# Mutational analysis of a minibinder against a DUF7793 domain

The starting design was a helical minibinder of 93 residues, modelled against a DUF7793 domain-containing protein from Candidatus Amesbacteria. Nothing was measured in the laboratory: all structures were computed, and each effect was judged from the predicted interface.

Target sequence, possibly a single domain of the protein: MPNQVFLGEDGFIHNIVQGDQDATAAQYIHDQTVKLASQLSVSNRPIKILSDLTDIGKVDSNARRIASNIIQETEVNKVAIFGGNRLMRHMVNLVIKATGKTDRVRYFDAFDQAISWLKS

Starting binder sequence: NFLSSAASILALILIFVYAFNNGDFKAFGEAIERLLEGSDSEEVKRFRRKYADFYEEYKRIKDSGDEDAKERLMEKFERLLEELADILERLNQ

Predicted complex (target, then binder):
Amino acid sequence: MPNQVFLGEDGFIHNIVQGDQDATAAQYIHDQTVKLASQLSVSNRPIKILSDLTDIGKVDSNARRIASNIIQETEVNKVAIFGGNRLMRHMVNLVIKATGKTDRVRYFDAFDQAISWLKS
Amino acid sequence: NFLSSAASILALILIFVYAFNNGDFKAFGEAIERLLEGSDSEEVKRFRRKYADFYEEYKRIKDSGDEDAKERLMEKFERLLEELADILERLNQ
Repeated sequence: MPNQVFLGEDGFIHNIVQGDQDATAAQYIHDQTVKLASQLSVSNRPIKILSDLTDIGKVDSNARRIASNIIQETEVNKVAIFGGNRLMRHMVNLVIKATGKTDRVRYFDAFDQAISWLKS
Repeated sequence: NFLSSAASILALILIFVYAFNNGDFKAFGEAIERLLEGSDSEEVKRFRRKYADFYEEYKRIKDSGDEDAKERLMEKFERLLEELADILERLNQ
């Protein structure tokens, strides 16, 4: 079950994070997201990202190491995150609050709420 | 720019998910300290003590057969995460 990263007809970058995450999976999400964000930037379009964690599995030590080494300074208009369980919600909110960007990054219970916010 | 702290939102989430999935609450605490970097307020000091108490309790009961104690500990962990989120919100305005 590979991760999916694509630019939707809605104009948003979709990250579908599914299954167990190893180093290859984590690198794929990063590289494809950066690629699509660069395409939007060159076209002077807002970078809006929707991340779906509904079916995320276990994260191994190699994925964690890749994630720790990823440094990205990409200007992003909005990031909506949905899916996952109650503890995932807490961990995601922790990260959001730590960045100080609570008006640009938000967690939602469902796809429709996330889409509505990205459109606003 | 919302990712100026050297890691993407997804990257930070994966770090926390890894630590939690493996029961590595020492690594989880180290990740928390990266988020609290630079703060020495009284509420942050109090939180550090609460997390240390949680971690010591976790070490005592993780291999026990007392499932009720484990459940209560995980409820405590959730409340610690809620408290931390409130602290971080105040630190970042």

The binder's largely hydrophobic first helix lay between two target surfaces. Its I9, L12, I13 and F16 faced the helix bearing target M91 and V95, while L14, I15 and Y18 faced the region from target V59 to S68. The binder's second and fourth helices also met the M91 helix, with salt bridges from binder E78 to target R86 and from binder E89 to target K97. Each mutant was compared with its parent, the best design up to that point.

1. A11→S, in the first helix, was predicted to boost binding greatly. Serine rested against target A67 just as alanine had, while binder F16, L35 and L88 all gained contact with target L94 and binder E78 left target L87. The benefit may have come from a resettling of the interface, since the local contact did not explain it. This mutant became the parent.

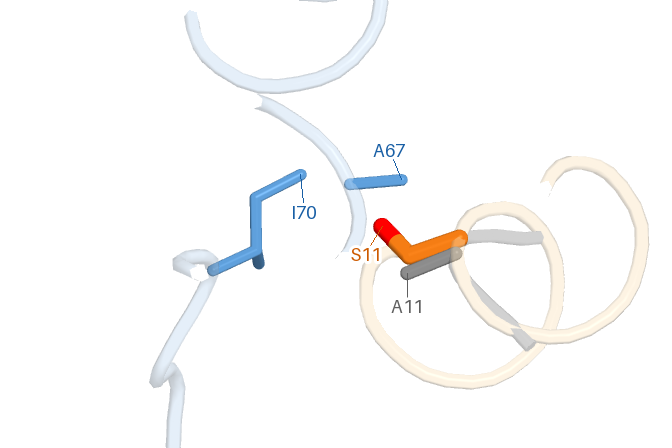
A11→S beside target A67 and I70, with the old side chain in gray, the new one in orange and target residues in blue. Here and below, any dashes link polar atoms that lie close in one sampled model; the text goes by what most predictions agree on, which may be fewer bonds.

2. N92→D, near the end of the fourth helix, was computed to be highly unfavorable. Asparagine had hydrogen-bonded to the backbone of target K97 and lain against target G100; the mutant could not be placed reliably on the target. Aspartate cannot donate a hydrogen bond, and its charge would probably be repelled by the carbonyls exposed at the end of the target helix.

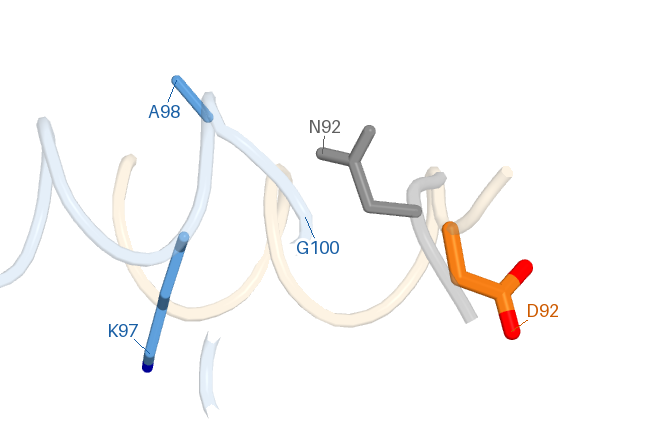
N92→D with target K97, A98 and G100.

3. The charge reversal E89→K was predicted to diminish binding sharply. Glutamate had lain along target K97 and formed a salt bridge with it, whereas the mutant yielded no dependable model of the complex. Repulsion between neighboring lysines was the likely cause.

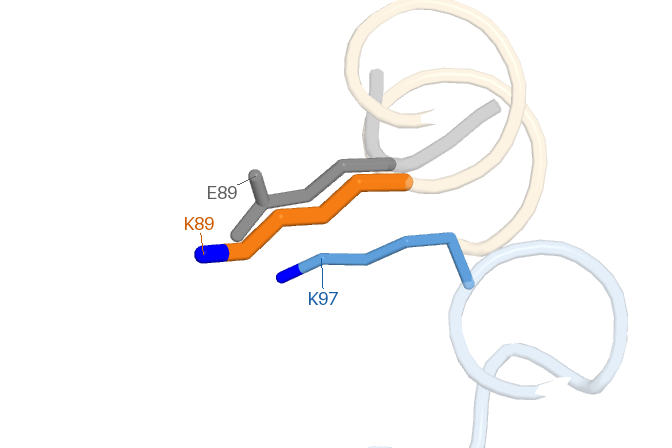
E89→K near target K97, with the mutant laid onto the parent's pose.

4. Together, E78→A and L88→A were predicted to be strongly deleterious. In the parent, E78 had paired with target R86 and touched target H90, while L88 had covered target L94, K97 and A98. The mutant's placement was uncertain. Truncation removed both a charge and a hydrophobic surface from the fourth helix, and their contributions could not be separated.

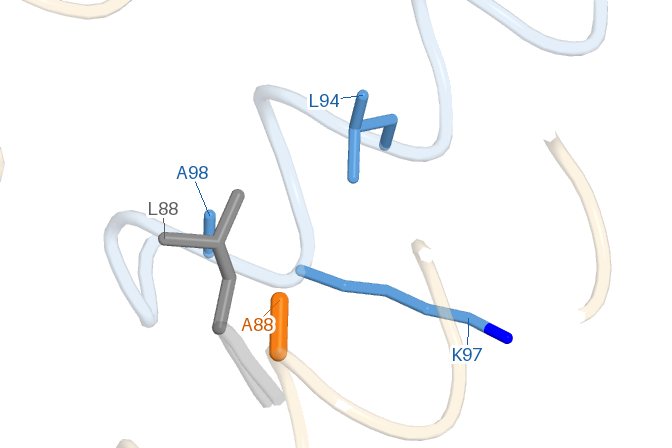
L88→A with target L94, K97 and A98.

5. A large loss of binding was predicted for V17→I combined with A85→Q. Isoleucine kept the valine's contacts with target V59 and M88. In the fourth helix, where alanine had only grazed the target, glutamine hydrogen-bonded to target H90 and met target N93 and L94. Elsewhere, binder L3 left target A98 and T99, and binder I15 shifted from target S68 toward R64. The added bulk may have displaced the binder, but neither mutation could be singled out.

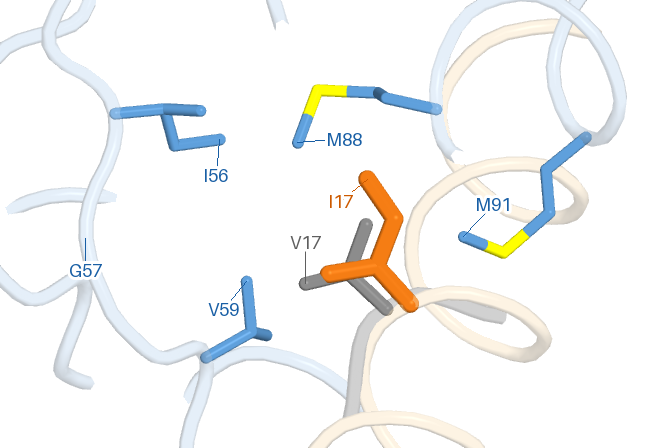
V17→I among target I56, G57, V59, M88 and M91.

6. F16→L, in the first helix, was predicted to be deleterious. The ring had spanned target M91, L94 and V95, but leucine reached only M91. Binder F20 gained contact with that methionine, while binder F28 lost it and binder L3 left target A98. In this parent, the smaller side chain apparently loosened the surrounding packing.

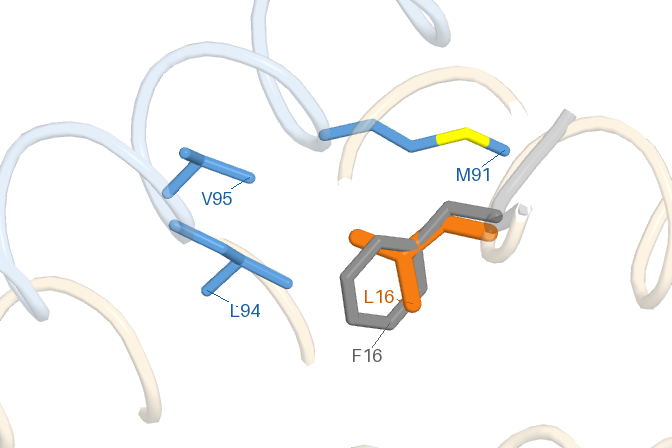
F16→L facing target M91, L94 and V95.

7. S4→Q, in the binder's N-terminal loop, was predicted to be neutral. Serine had scarcely reached target T74, V76 and K101. The longer glutamine met target Q72, while binder L3 lost target A98, suggesting a peripheral segment that could trade contacts at little cost. The parent was retained.

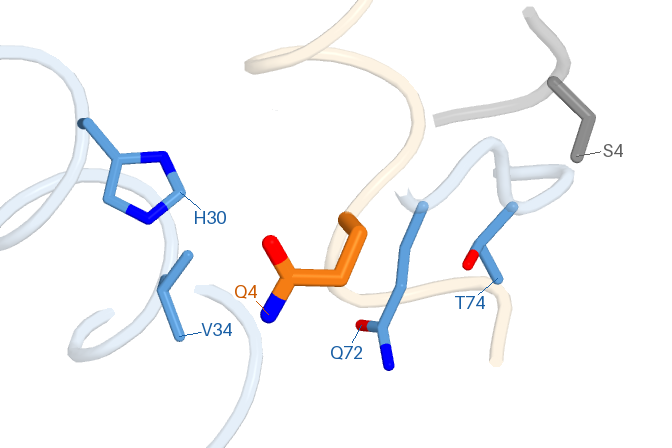
S4→Q with target H30, V34, Q72 and T74, with the parent binder laid onto the mutant's pose.

8. Pairing V17→I with Y58→W was computed to be unfavorable. Isoleucine retained target V59 but lost target M88, and binder F16 slipped from target L94. Position 58, in the third helix, made no persistent target contact with either ring. Both mutants carrying I17 had thus fared worse, which was consistent with limited room there, although isoleucine was never tested alone.

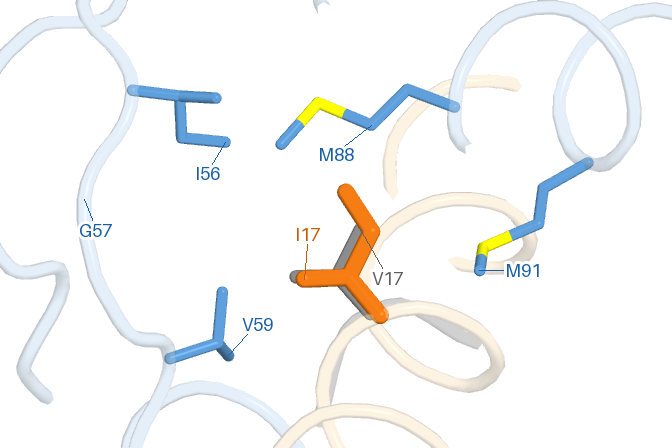
V17→I surrounded by target I56, G57, V59, M88 and M91.

9. N21→Q, toward the end of the first helix, was predicted to be beneficial. Asparagine had only brushed the target loop from G57 to V59. Glutamine hydrogen-bonded to the backbone of target G57 and V59 and lay against target K58, presumably because its extra methylene brought the amide within reach. Binder V17 also gained target M91, while binder L3 left target A98 and T99. The mutation was carried forward.

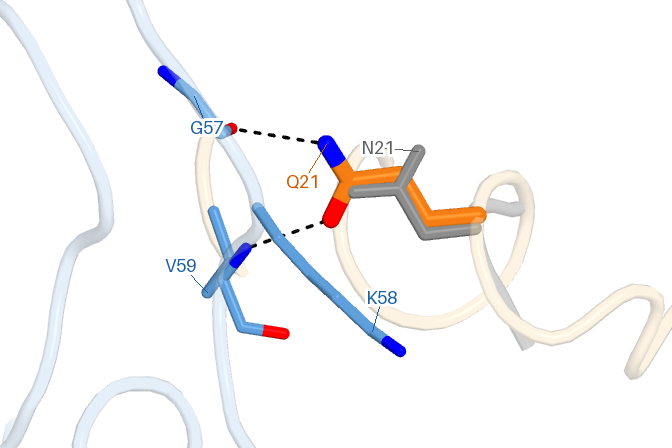
N21→Q beside target G57, K58 and V59.

10. L12→M and L14→F, both in the first helix, were jointly predicted to boost binding. Methionine preserved the contact with target V95. Whereas L14 had touched target A67, phenylalanine entered a mostly nonpolar pocket formed by the target's V17, Q21, A26, I56 and V59. Filling this pocket was a plausible source of the gain, but no mutant isolated it. Both mutations entered the parent.

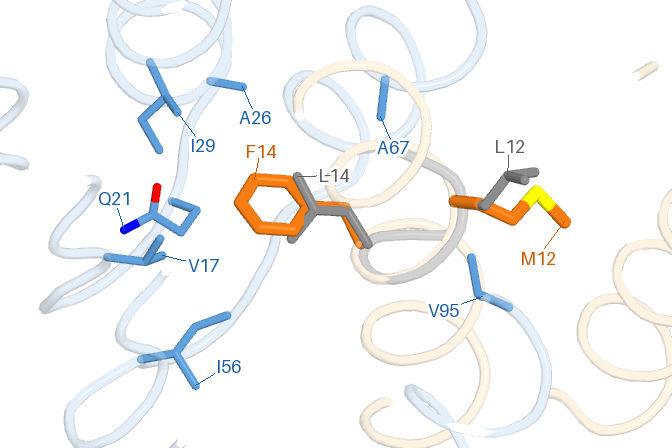
L14→F and L12→M with target V17, Q21, A26, I29, I56, A67 and V95.

11. L84→A, in the fourth helix, was predicted to leave binding essentially unchanged. Alanine barely reached target L94, against which leucine had rested, and binder L35 also lost that contact. Binder F16 and L88 still covered L94, which may have made L84 dispensable. The mutation was not kept.

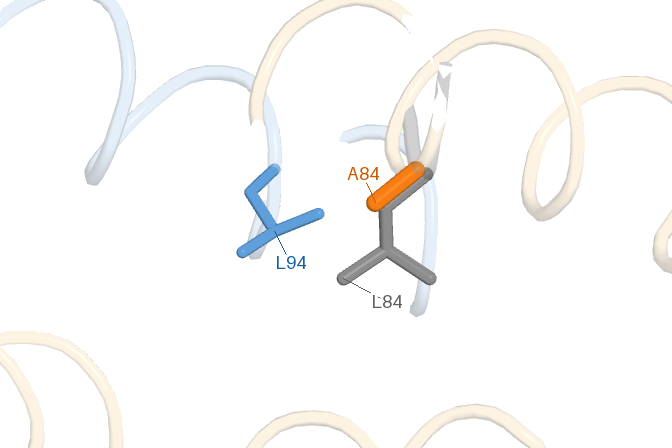
L84→A opposite target L94.

12. The predicted effect of S11→P was neutral. Proline kept target A67 and added target I70, but binder I9, I13 and F16 lost target T99, V95 and L94, respectively, with I9 gaining target I81. Although proline often disrupts helices, it appeared tolerable here, implying that this parent did not depend on the serine hydroxyl. Serine was retained.

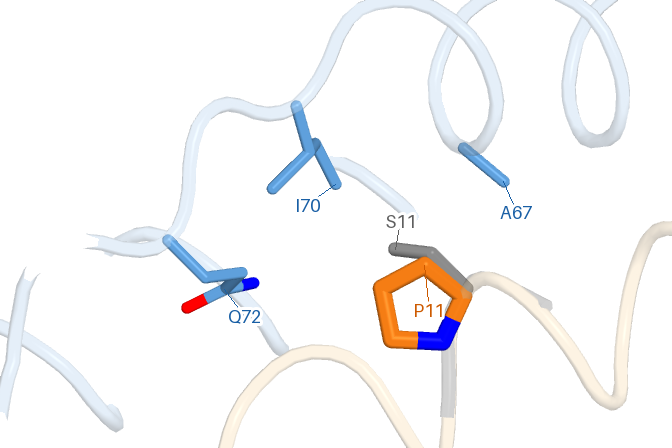
S11→P near target A67, I70 and Q72.

13. Y18→V with E78→Q was predicted to diminish binding severely. Tyrosine had extended across target V59, D60, S61 and R64, of which valine kept only V59. Glutamine at 78 lost the salt bridge to target R86 and found no lasting replacement. Binder F14 also withdrew from the target's V17 and A26, so the damage seemed to spread into the pocket. Either mutation, or both, could have been responsible.

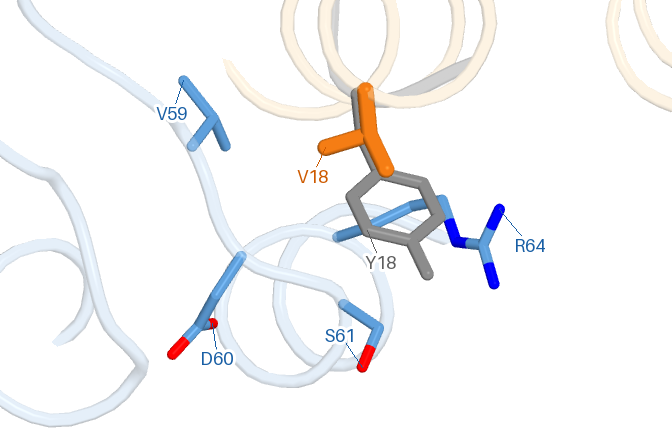
Y18→V with target V59, D60, S61 and R64.

14. F28→Y, in the second helix, was computed to be very unfavorable. Both rings touched target M91, but in the mutant binder I9 and I13 lost target V95, and I9 also lost target T99. New contacts from binder L3 and S5 evidently did not compensate. A hydroxyl is costly to bury without a partner, and accommodating it may have shifted the first helix.

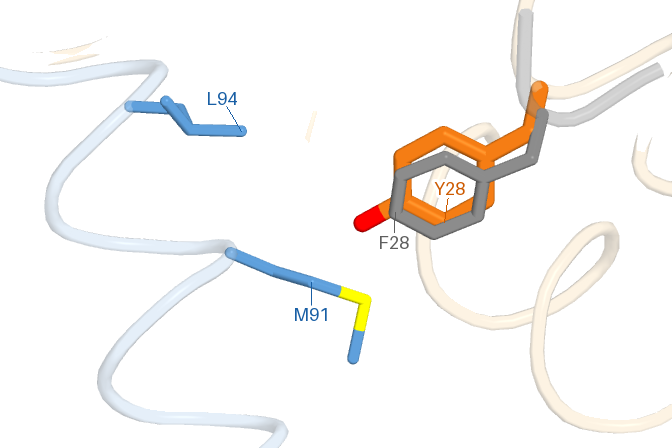
F28→Y near target M91 and L94.

15. F16→L, repeated in the current parent, was predicted to be neutral. Leucine again kept target M91 while giving up target L94 and V95, and binder F20 again gained M91. This time, however, binder F28 held its contact, and binder E78 sat closer against target R86. The mutations acquired since mutant 6 may have made the interface less reliant on this ring. Phenylalanine remained in the parent.

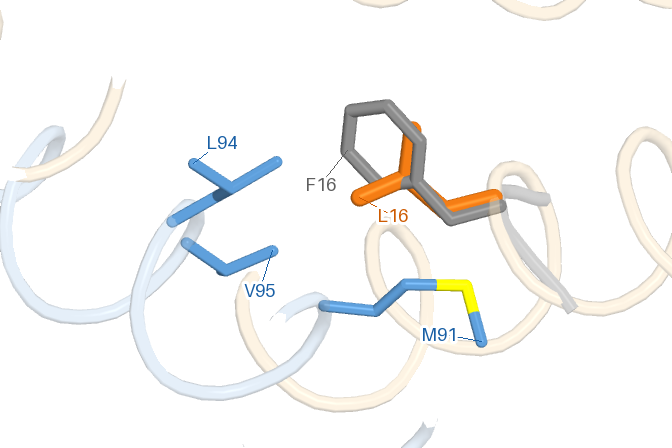
F16→L with target M91, L94 and V95.

16. L84→F was predicted to diminish binding. The ring touched target L94, as leucine had, and reached nothing further. Binder I9 exchanged target T99 for V79, and binder F20 gained target M91. Since alanine had been tolerated, position 84 seemed more sensitive to crowding than to lost contact.

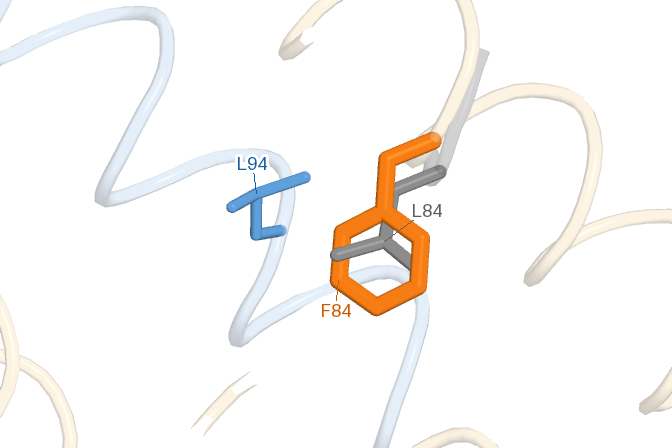
L84→F against target L94.

17. The isomeric change L81→I, in the fourth helix, was computed to be unfavorable. Isoleucine kept target H90 and added target L94, so the contacts did not account for the result. Its branching next to the backbone may have suited the helix less well.

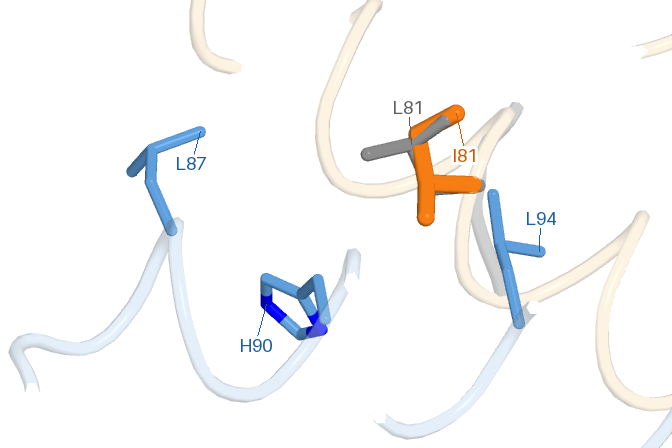
L81→I with target L87, H90 and L94.

18. For E89→Q, no appreciable change in binding was predicted. Glutamine still lay along target K97 and replaced the salt bridge with a hydrogen bond. Taken with mutant 3, this suggested that a neutral acceptor sufficed and that the trouble with lysine had been its positive charge. The parent kept its glutamate.

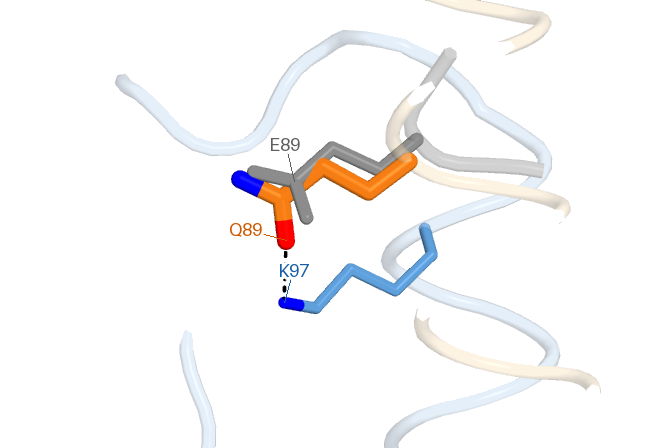
E89→Q beside target K97.

The best design overall was mutant 10, carrying A11→S, L12→M, L14→F and N21→Q. Its interface was modelled with confidence, and it was predicted to bind far better than the starting design.

Final binder sequence: NFLSSAASILSMIFIFVYAFQNGDFKAFGEAIERLLEGSDSEEVKRFRRKYADFYEEYKRIKDSGDEDAKERLMEKFERLLEELADILERLNQ

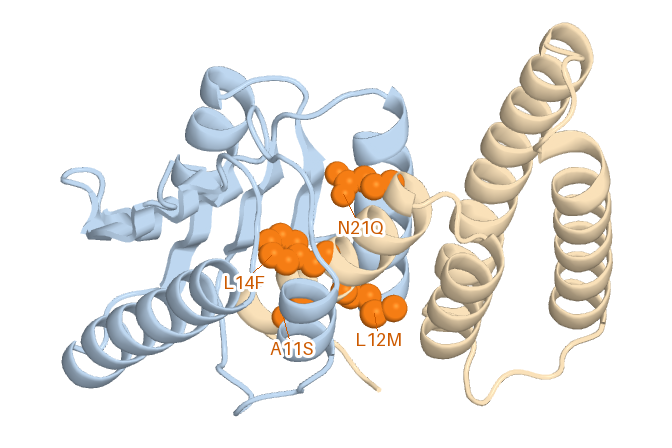
The final complex, with the target in pale blue, the binder in pale orange and the side chains that differ from the start as orange spheres.

The predictions favored a hydrophobic first helix with precisely placed polar groups around it. Binder I9, M12, I13 and F16 covered target V95 and its neighbors, although the need for a ring at 16 depended on the parent. The favored design also had an aromatic residue at 14 in the pocket by target I56, valine at 17, and tyrosine at 18 across target V59 to R64; these three choices were tested only in paired mutations. Serine was preferred to alanine at 11, with proline tolerated, and position 21 called for an amide long enough to reach the backbone of target G57 and V59.

Along the target helix from R86 to T99, the predictions favored phenylalanine at binder position 28, leucine at 81, leucine or alanine at 84, glutamate or glutamine at 89, and a hydrogen-bond donor such as asparagine at 92. Binder E78 and L88 seemed worth preserving, though neither was altered alone. The features to avoid were a positive charge facing target K97, an acid at the end of that helix, a hydroxyl on the ring at 28, isoleucine at 81 and an aromatic side chain at 84.